# Substitutions in a minibinder against a bacterial lysozyme

A methionine on a helix near the C-terminus of a bacterial lysozyme marks the site where this 63-residue minibinder sits. All structures and binding effects here are computed, and none has been checked by experiment.

Target: MTLKERLKDHEGFRAEIYRCPAGHWTIGYGHFLGNGNCKISPQVADLILEEDIHCATFNYLSMGWDLGPARNDVMIEMIFWHGLKGFLKFKKMITAVEKEDWDEVAAQMMDSNSGRDYAARMTTLAMLMIEG

Starting binder: SKIKVMLRLLSIFTRRVRRRRRRRRRRGRRGRYDDDDDYDNDARNDDNRITVAELGKVLLSML

Modelled complex:
């Protein structure tokens, strides 16, 4: 039995955060999260990003849309950014997508709280929807 | 070009804002604002909308 195998066996796997017996926030195989000072490596961050992109892509597939690679990626980013529930609040934008009215999609993306609060980011995405 | 897409977005948004102002004026005459046209795609704050002037400034900053 390797050290890694023994540690996995002793610590067990928890996919959600929990409090260890000492009262510390913990996740995975006994990974200590600390009191706000936990750090992750770029390699771990990349794996988390890959999982989050996969989740957003899976949610996007539920829309039943195929808008071409550029527009698909913009909508996936919108879901990643806002979550699925937040994305679904963009009702006028979604109606415009279903009409393939890309100009209206772009206008509706800008005409939003996120379009004002994060204007540079939303403008980039809106321009990609126009261009295709 | 990037500039052509920027100008297109500004033009589209300007027309969108003009249409919205016309709808609000017509509905205001009836004394009830029935509302769905005024809710944004992110309905956290109805008053938090980018203006045409603000969009123009954002686009210029991206050059």
């Amino acid at each position: 039995m390797t050290l890694k195998e023994r540690l996995k066996d002793h610590e067990g796997f928890r996919a959600e955060i929990y409090r260890c017996p000492a009262g510390h926030w913990t996740i995975g195989y006994g990974h200590f999260l600390g009191n706000g000072n936990c750090k992750i490596s770029p390699q771990v961050a990349d794996l988390i990003l890959e999982e989050d992109i996969h989740c957003a892509t899976f949610n996007y597939l539920s829309m039943g849309w195929d808008l071409g690679p550029a527009r698909n990626d913009v909508m996936i980013e919108m879901i990643f950014w806002h979550g699925l529930k937040g994305f679904l609040k963009f009702k006028k934008m979604i109606t415009a997508v279903e009409k393939e009215d890309w100009d209206e999609v772009a206008a509706q993306m800008m005409d939003s709280n996120s379009g004002r609060d994060y204007a540079a980011r939303m403008t980039t995405l809106a321009m990609l929807m126009i261009e295709g | 070009s990037k500039i052509k897409v920027m100008l297109r977005l500004l033009s589209i948004f300007t027309r969108r804002v003009r249409r919205r102002r016309r709808r609000r004026r017509r509905r205001g005459r009836r004394g009830r604002y029935d509302d769905d046209d005024d809710y944004d795609n992110d309905a956290r704050n109805d008053d938090n909308r980018i203006t045409v002037a603000e969009l123009g400034k954002v686009l210029l900053s991206m050059l």

The binder's first helix crosses that methionine, target Met127, and reaches target Asp103 and Asp111. A long loop and a second helix complete the interface. Each candidate modifies the incumbent, the best design so far, and is compared with it. Residues belong to the binder unless marked as the target's.

## Candidate 1

p.Leu55Thr scores far below the starting design. Leu55, in the second helix, only grazes target Met110 and Thr123, yet the variant cannot be placed reliably. Those contacts explain little; the smaller, β-branched threonine may weaken the binder's own fold.

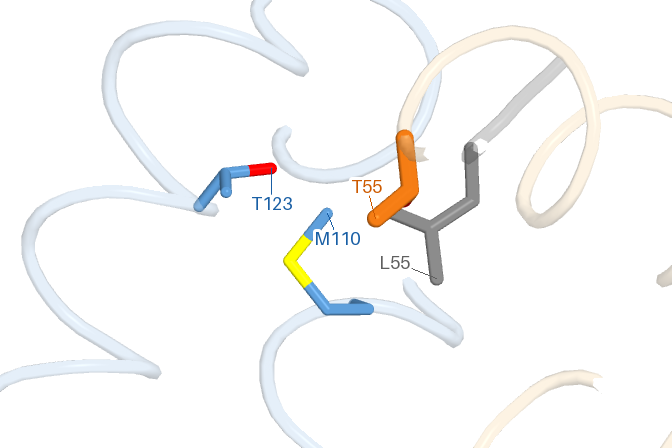
p.Leu55Thr near target Met110 and Thr123, with the old side chain gray, the new one orange and target residues blue. The close-ups each come from a single predicted structure, whose polar contacts are dashed; the text follows the consensus of the predictions, so the two can differ.

## Candidate 2

p.Ile12Asn is predicted to bind more tightly and becomes the incumbent. Both side chains rest against target Asp103 from the first helix, suggesting that this acidic neighbor disfavors a bulky hydrocarbon. Elsewhere, Arg16 gains a hydrogen bond to target Gln108, and a backbone bond from Asp47 replaces Asn48's packing against target Arg116.

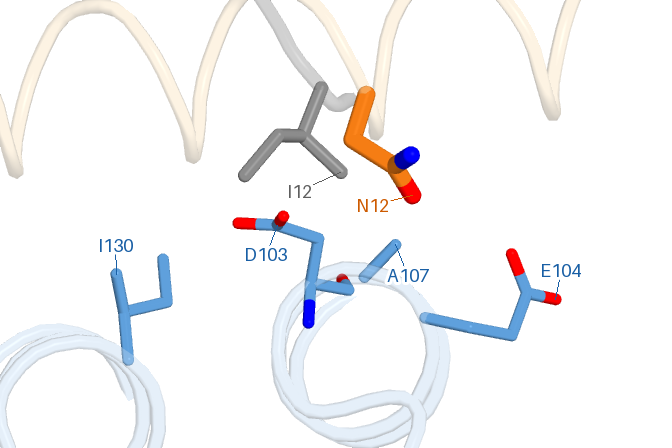
p.Ile12Asn with target Asp103, Glu104, Ala107 and Ile130.

## Candidate 3

With p.Leu59Glu, predicted binding is much weaker. Leu59 in the second helix lies against target Thr123, whereas the variant has no dependable binding position. Burying a carboxylate in place of leucine is probably costly.

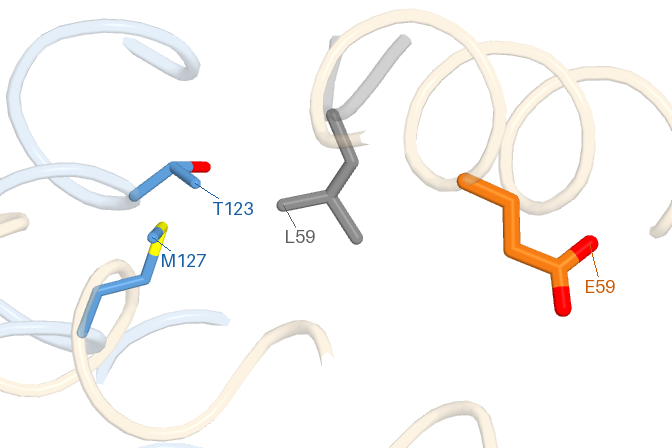
p.Leu59Glu laid onto the earlier pose, beside target Thr123 and Met127.

## Candidate 4

p.Asp38Pro scores about level with the incumbent, which stays. The loop aspartate merely brushes target Lys92, and proline makes no persistent contact, so this position seems to contribute little.

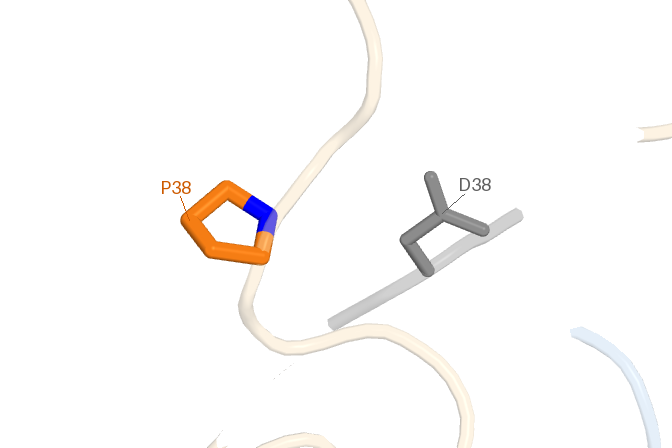
p.Asp38Pro with the old binder laid onto the new pose and no target residue close enough to draw.

## Candidate 5

Together, p.Met6Leu and p.Arg16Asn score below the incumbent. In the first helix, Leu6 keeps the contact with target Met127. Asn16 hydrogen-bonds to target Glu104 but gives up arginine's salt bridge to target Asp111 and its contacts with target Gln108. Asn41 in the loop also loses contacts. Neither substitution can be blamed alone.

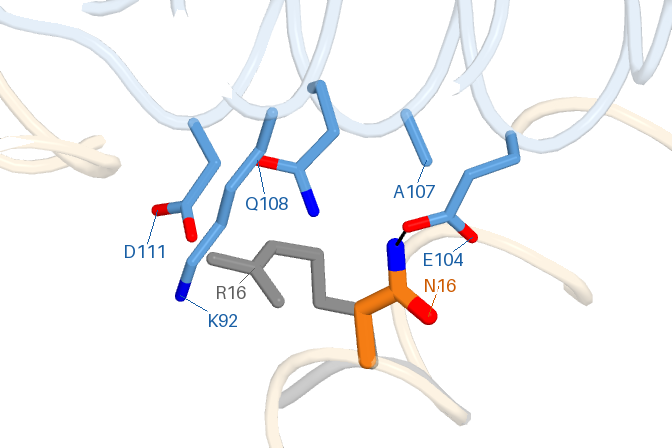
p.Arg16Asn with target Lys92, Glu104, Ala107, Gln108 and Asp111.

## Candidate 6

The combination p.Lys2Arg, p.Val5Thr and p.Asn41Glu is predicted to bind more weakly. Early in the first helix, both new residues retain their contacts, and Thr5 adds a hydrogen bond to target Glu131. Glu41, however, abandons asparagine's hydrogen bonds to target Lys92, Met93 and Gln108. That loss is a plausible cause, since a carboxylate cannot donate hydrogen bonds as an amide does.

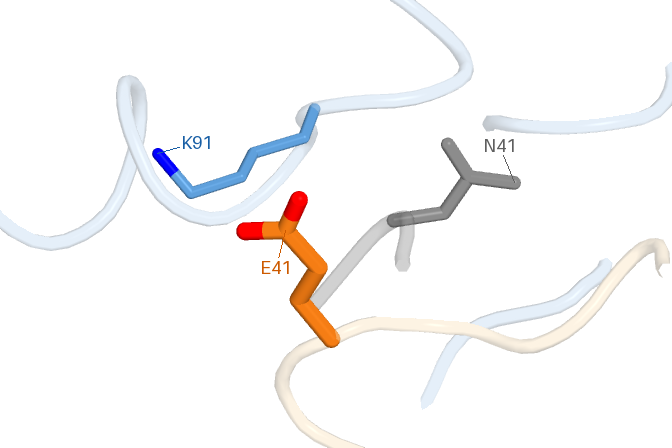
p.Asn41Glu near target Lys91, with the old binder laid onto the new pose.

## Candidate 7

Pairing p.Asn12Tyr with p.Asp42Met scores below the incumbent. Tyr12 reaches beyond target Asp103 to target Ala107 and Glu104, hydrogen-bonding to the latter. Loop residue 42 trades target Phe90 and Ser114 for target Lys89. Leu9 and Arg16 lose contacts, so the large ring may crowd its helix, though its effect is not isolated.

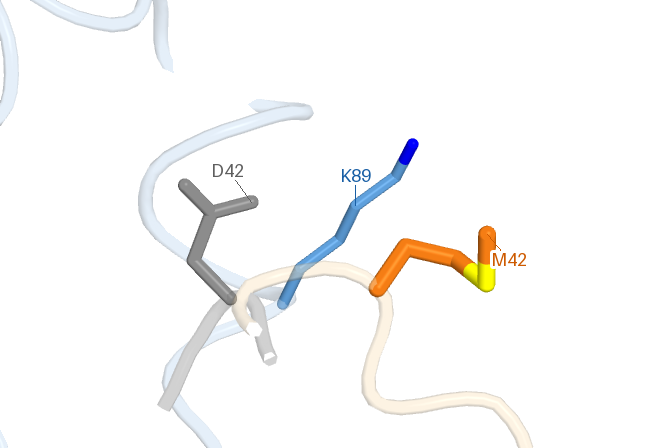
p.Asp42Met near target Lys89, with the old binder laid onto the new pose.

## Candidate 8

p.Lys2Leu with p.Asn48Thr falls far below the incumbent. Lys2 leans on target Met127, and Asn48 in the loop hydrogen-bonds to target Asp117. The variant's placement is too uncertain to show which change matters.

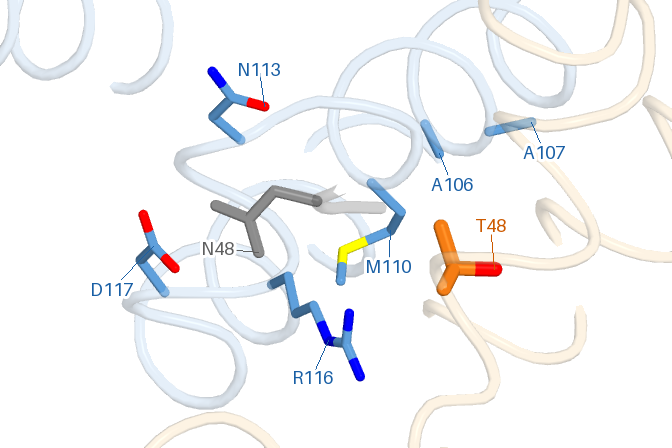
p.Asn48Thr laid onto the earlier pose, among target Ala106, Ala107, Met110, Asn113, Arg116 and Asp117.

## Candidate 9

Much weaker binding is predicted for p.Lys2Arg, p.Leu9Ile and p.Leu59Ile together. Arg2 stays on target Met127. Ile9, in the first helix, keeps target Ala126 and Ile130 but exchanges target Ala106 and Met110 for Met127. Ile59 hardly reaches target Thr123. The isoleucines preserve hydrophobicity, so branching near the backbone may be what spoils the fit.

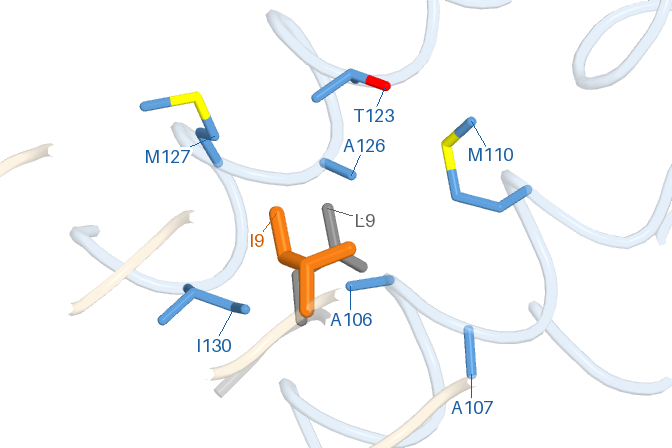
p.Leu9Ile among target Ala106, Ala107, Met110, Thr123, Ala126, Met127 and Ile130.

## Candidate 10

p.Asn12Ala with p.Asp42Asn scores above the incumbent, and both carry forward. Alanine still meets target Asp103, while residue 42 swaps target Phe90 and Ser114 for a backbone hydrogen bond to target Asn113. Arg16 loses its hydrogen bond to target Gln108. Alanine's small size and helix preference may help, but the two effects cannot be separated.

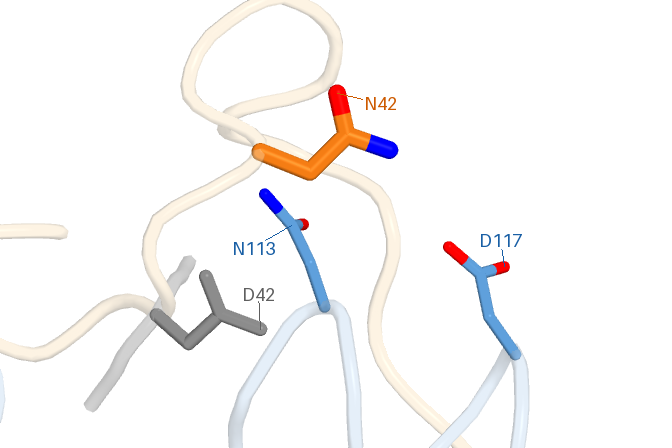
p.Asp42Asn near target Asn113 and Asp117, with the old binder laid onto the new pose.

## Candidate 11

p.Tyr39Asp and p.Ile50Leu leave predicted binding essentially unchanged, and neither is adopted here. In the loop, Asp39 meets target Lys91, where tyrosine had skimmed target Lys89 and Phe90. Leu50 preserves the contacts with target Met110 and Arg116, suggesting that either isomer fits.

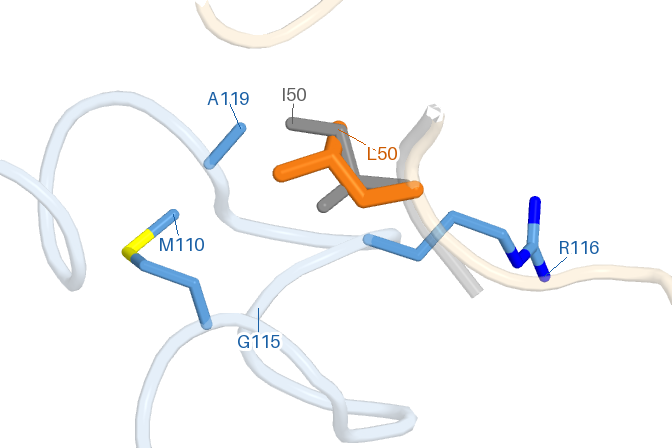
p.Ile50Leu with target Met110, Gly115, Arg116 and Ala119.

## Candidate 12

The set p.Lys2Pro, p.Asp46Glu and p.Arg49Ala is predicted to bind more weakly. Pro2 keeps only a faint contact with target Met127, and neither acid at loop position 46 engages the target consistently. Ala49 forfeits the salt bridge to target Asp111, a likely but unisolated contributor.

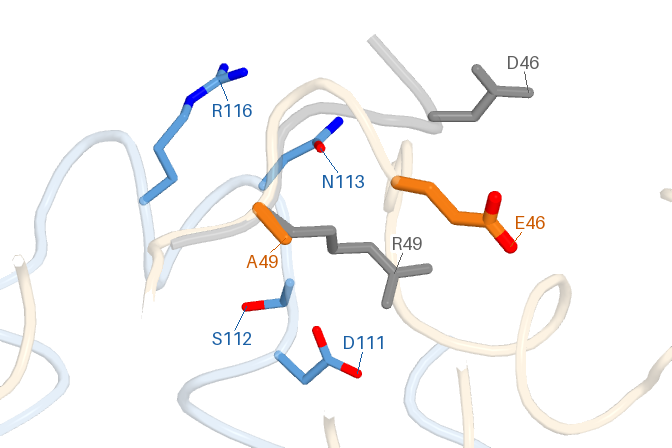
p.Arg49Ala and p.Asp46Glu with target Asp111, Ser112, Asn113 and Arg116.

## Candidate 13

Combining p.Arg8Ile and p.Asp40Gly scores far below the incumbent, leaving no reliable model of the complex. Arg8, in the first helix, forms a salt bridge with target Asp103 and lies against target Ile130, while loop Asp40 only brushes target Lys89. Losing the arginine looks the costlier change, although glycine may also loosen the loop.

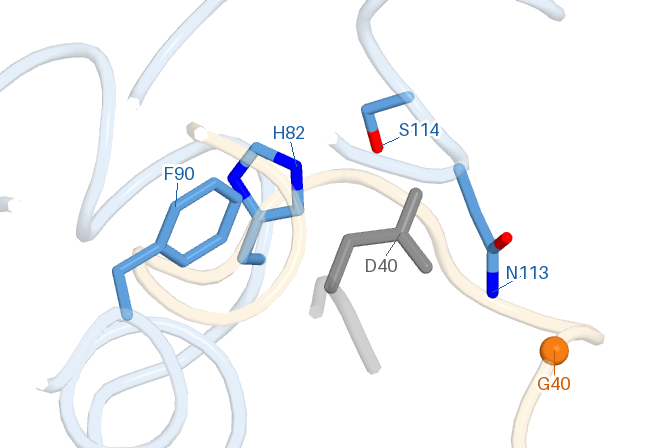
p.Asp40Gly laid onto the earlier pose, near target His82, Phe90, Asn113 and Ser114.

## Candidate 14

Tighter binding is predicted for p.Arg16Leu, p.Ala43Lys and p.Ile50Leu, and all three enter the incumbent. Leu16 retains packing against target Ala107, Gln108 and Asp111. It loses the salt bridge but also removes a positive charge near target Lys92. Unlike the earlier asparagine, leucine preserves a nonpolar surface, which may compensate.

In the loop, Lys43 has no lasting contact where alanine grazed target Asn113. Leu50 keeps isoleucine's partners, and Asn48 gains a backbone hydrogen bond to target Arg116. Credit belongs to the set.

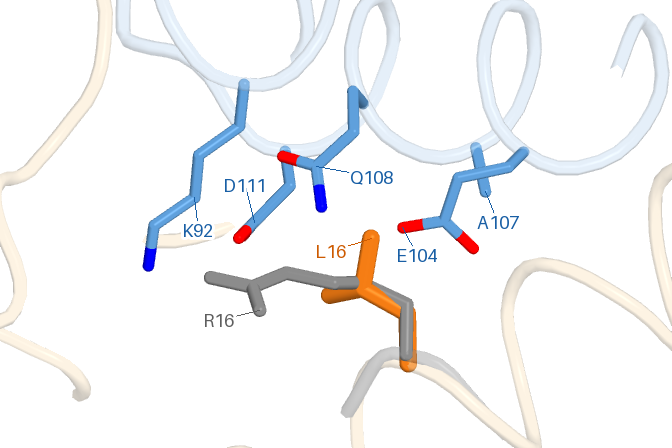
p.Arg16Leu with target Lys92, Glu104, Ala107, Gln108 and Asp111.

## Candidate 15

p.Lys2Arg, p.Leu16Pro and p.Glu54Gln together score far below the incumbent, and the binder's position becomes uncertain. Arginine keeps the charge beside target Met127, but proline probably disrupts the first helix, and glutamine cannot keep the second helix's salt bridge to target Arg116. Either could account for the drop.

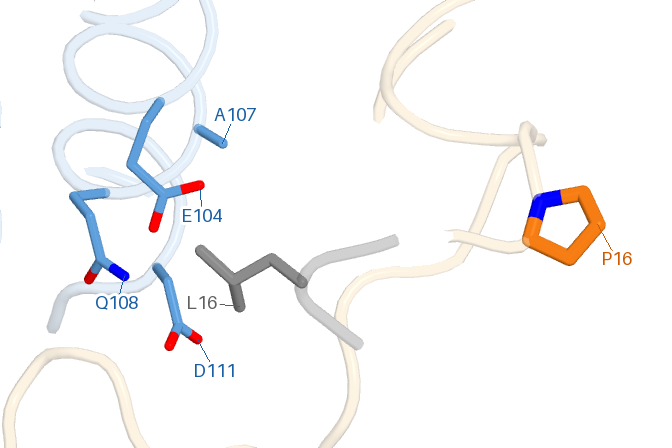
p.Leu16Pro laid onto the earlier pose, beside target Glu104, Ala107, Gln108 and Asp111.

## Candidate 16

On its own, p.Arg8Met is predicted to bind much more weakly, with no trustworthy placement. Methionine could in principle cover target Ile130 but cannot form the salt bridge to target Asp103. As with isoleucine earlier, hydrophobic bulk apparently does not replace the charge.

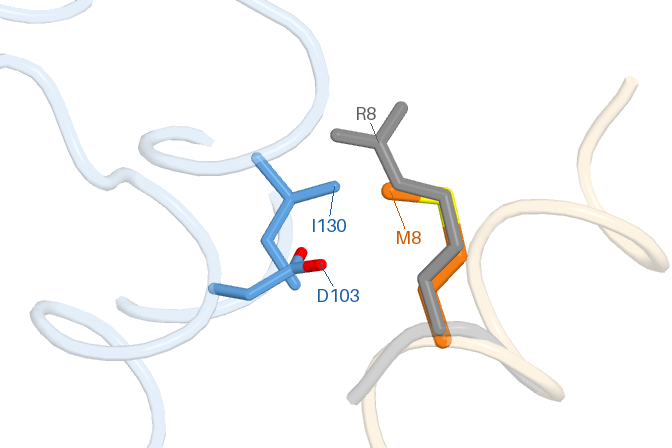
p.Arg8Met with target Asp103 and Ile130.

## The final design and what the target wants

Candidate 14 is the best overall, scoring far above the start with a confidently modeled interface. It carries p.Ile12Ala, p.Arg16Leu, p.Asp42Asn, p.Ala43Lys and p.Ile50Leu.

Final binder: SKIKVMLRLLSAFTRLVRRRRRRRRRRGRRGRYDDDDDYDNNKRNDDNRLTVAELGKVLLSML

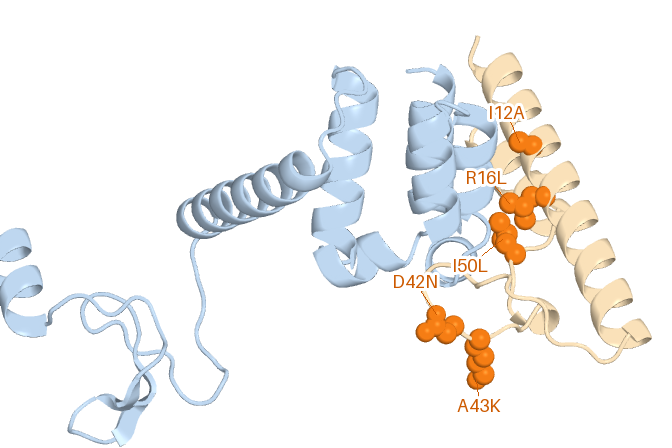
The final complex, with the target pale blue, the binder pale orange and side chains that differ from the start as orange spheres.

The predictions favor a nonpolar center bordered by charge pairs. Val5, Met6, Leu9 and Phe13 cover target Ala106, Met110, Ala126, Met127 and Ile130. Leu50 also meets target Met110, while Val58 and Met62 lie against target Thr123. At the border, Arg8 has the clearest support, pairing with target Asp103. Arg19 pairs with target Glu104, Arg20 and Arg49 with target Asp111, and Glu54 with target Arg116.

Favored designs have a small residue at position 12 and leucine at 16, though the evidence for the latter comes from combinations. They keep leucine at 55 and 59, despite little direct contact in the final model. The predictions argue against removing the charge at 8, threonine at 55 and glutamate at 59. More tentatively, they disfavor isoleucine at 9, tyrosine at 12, proline at 16 and glutamate at 41.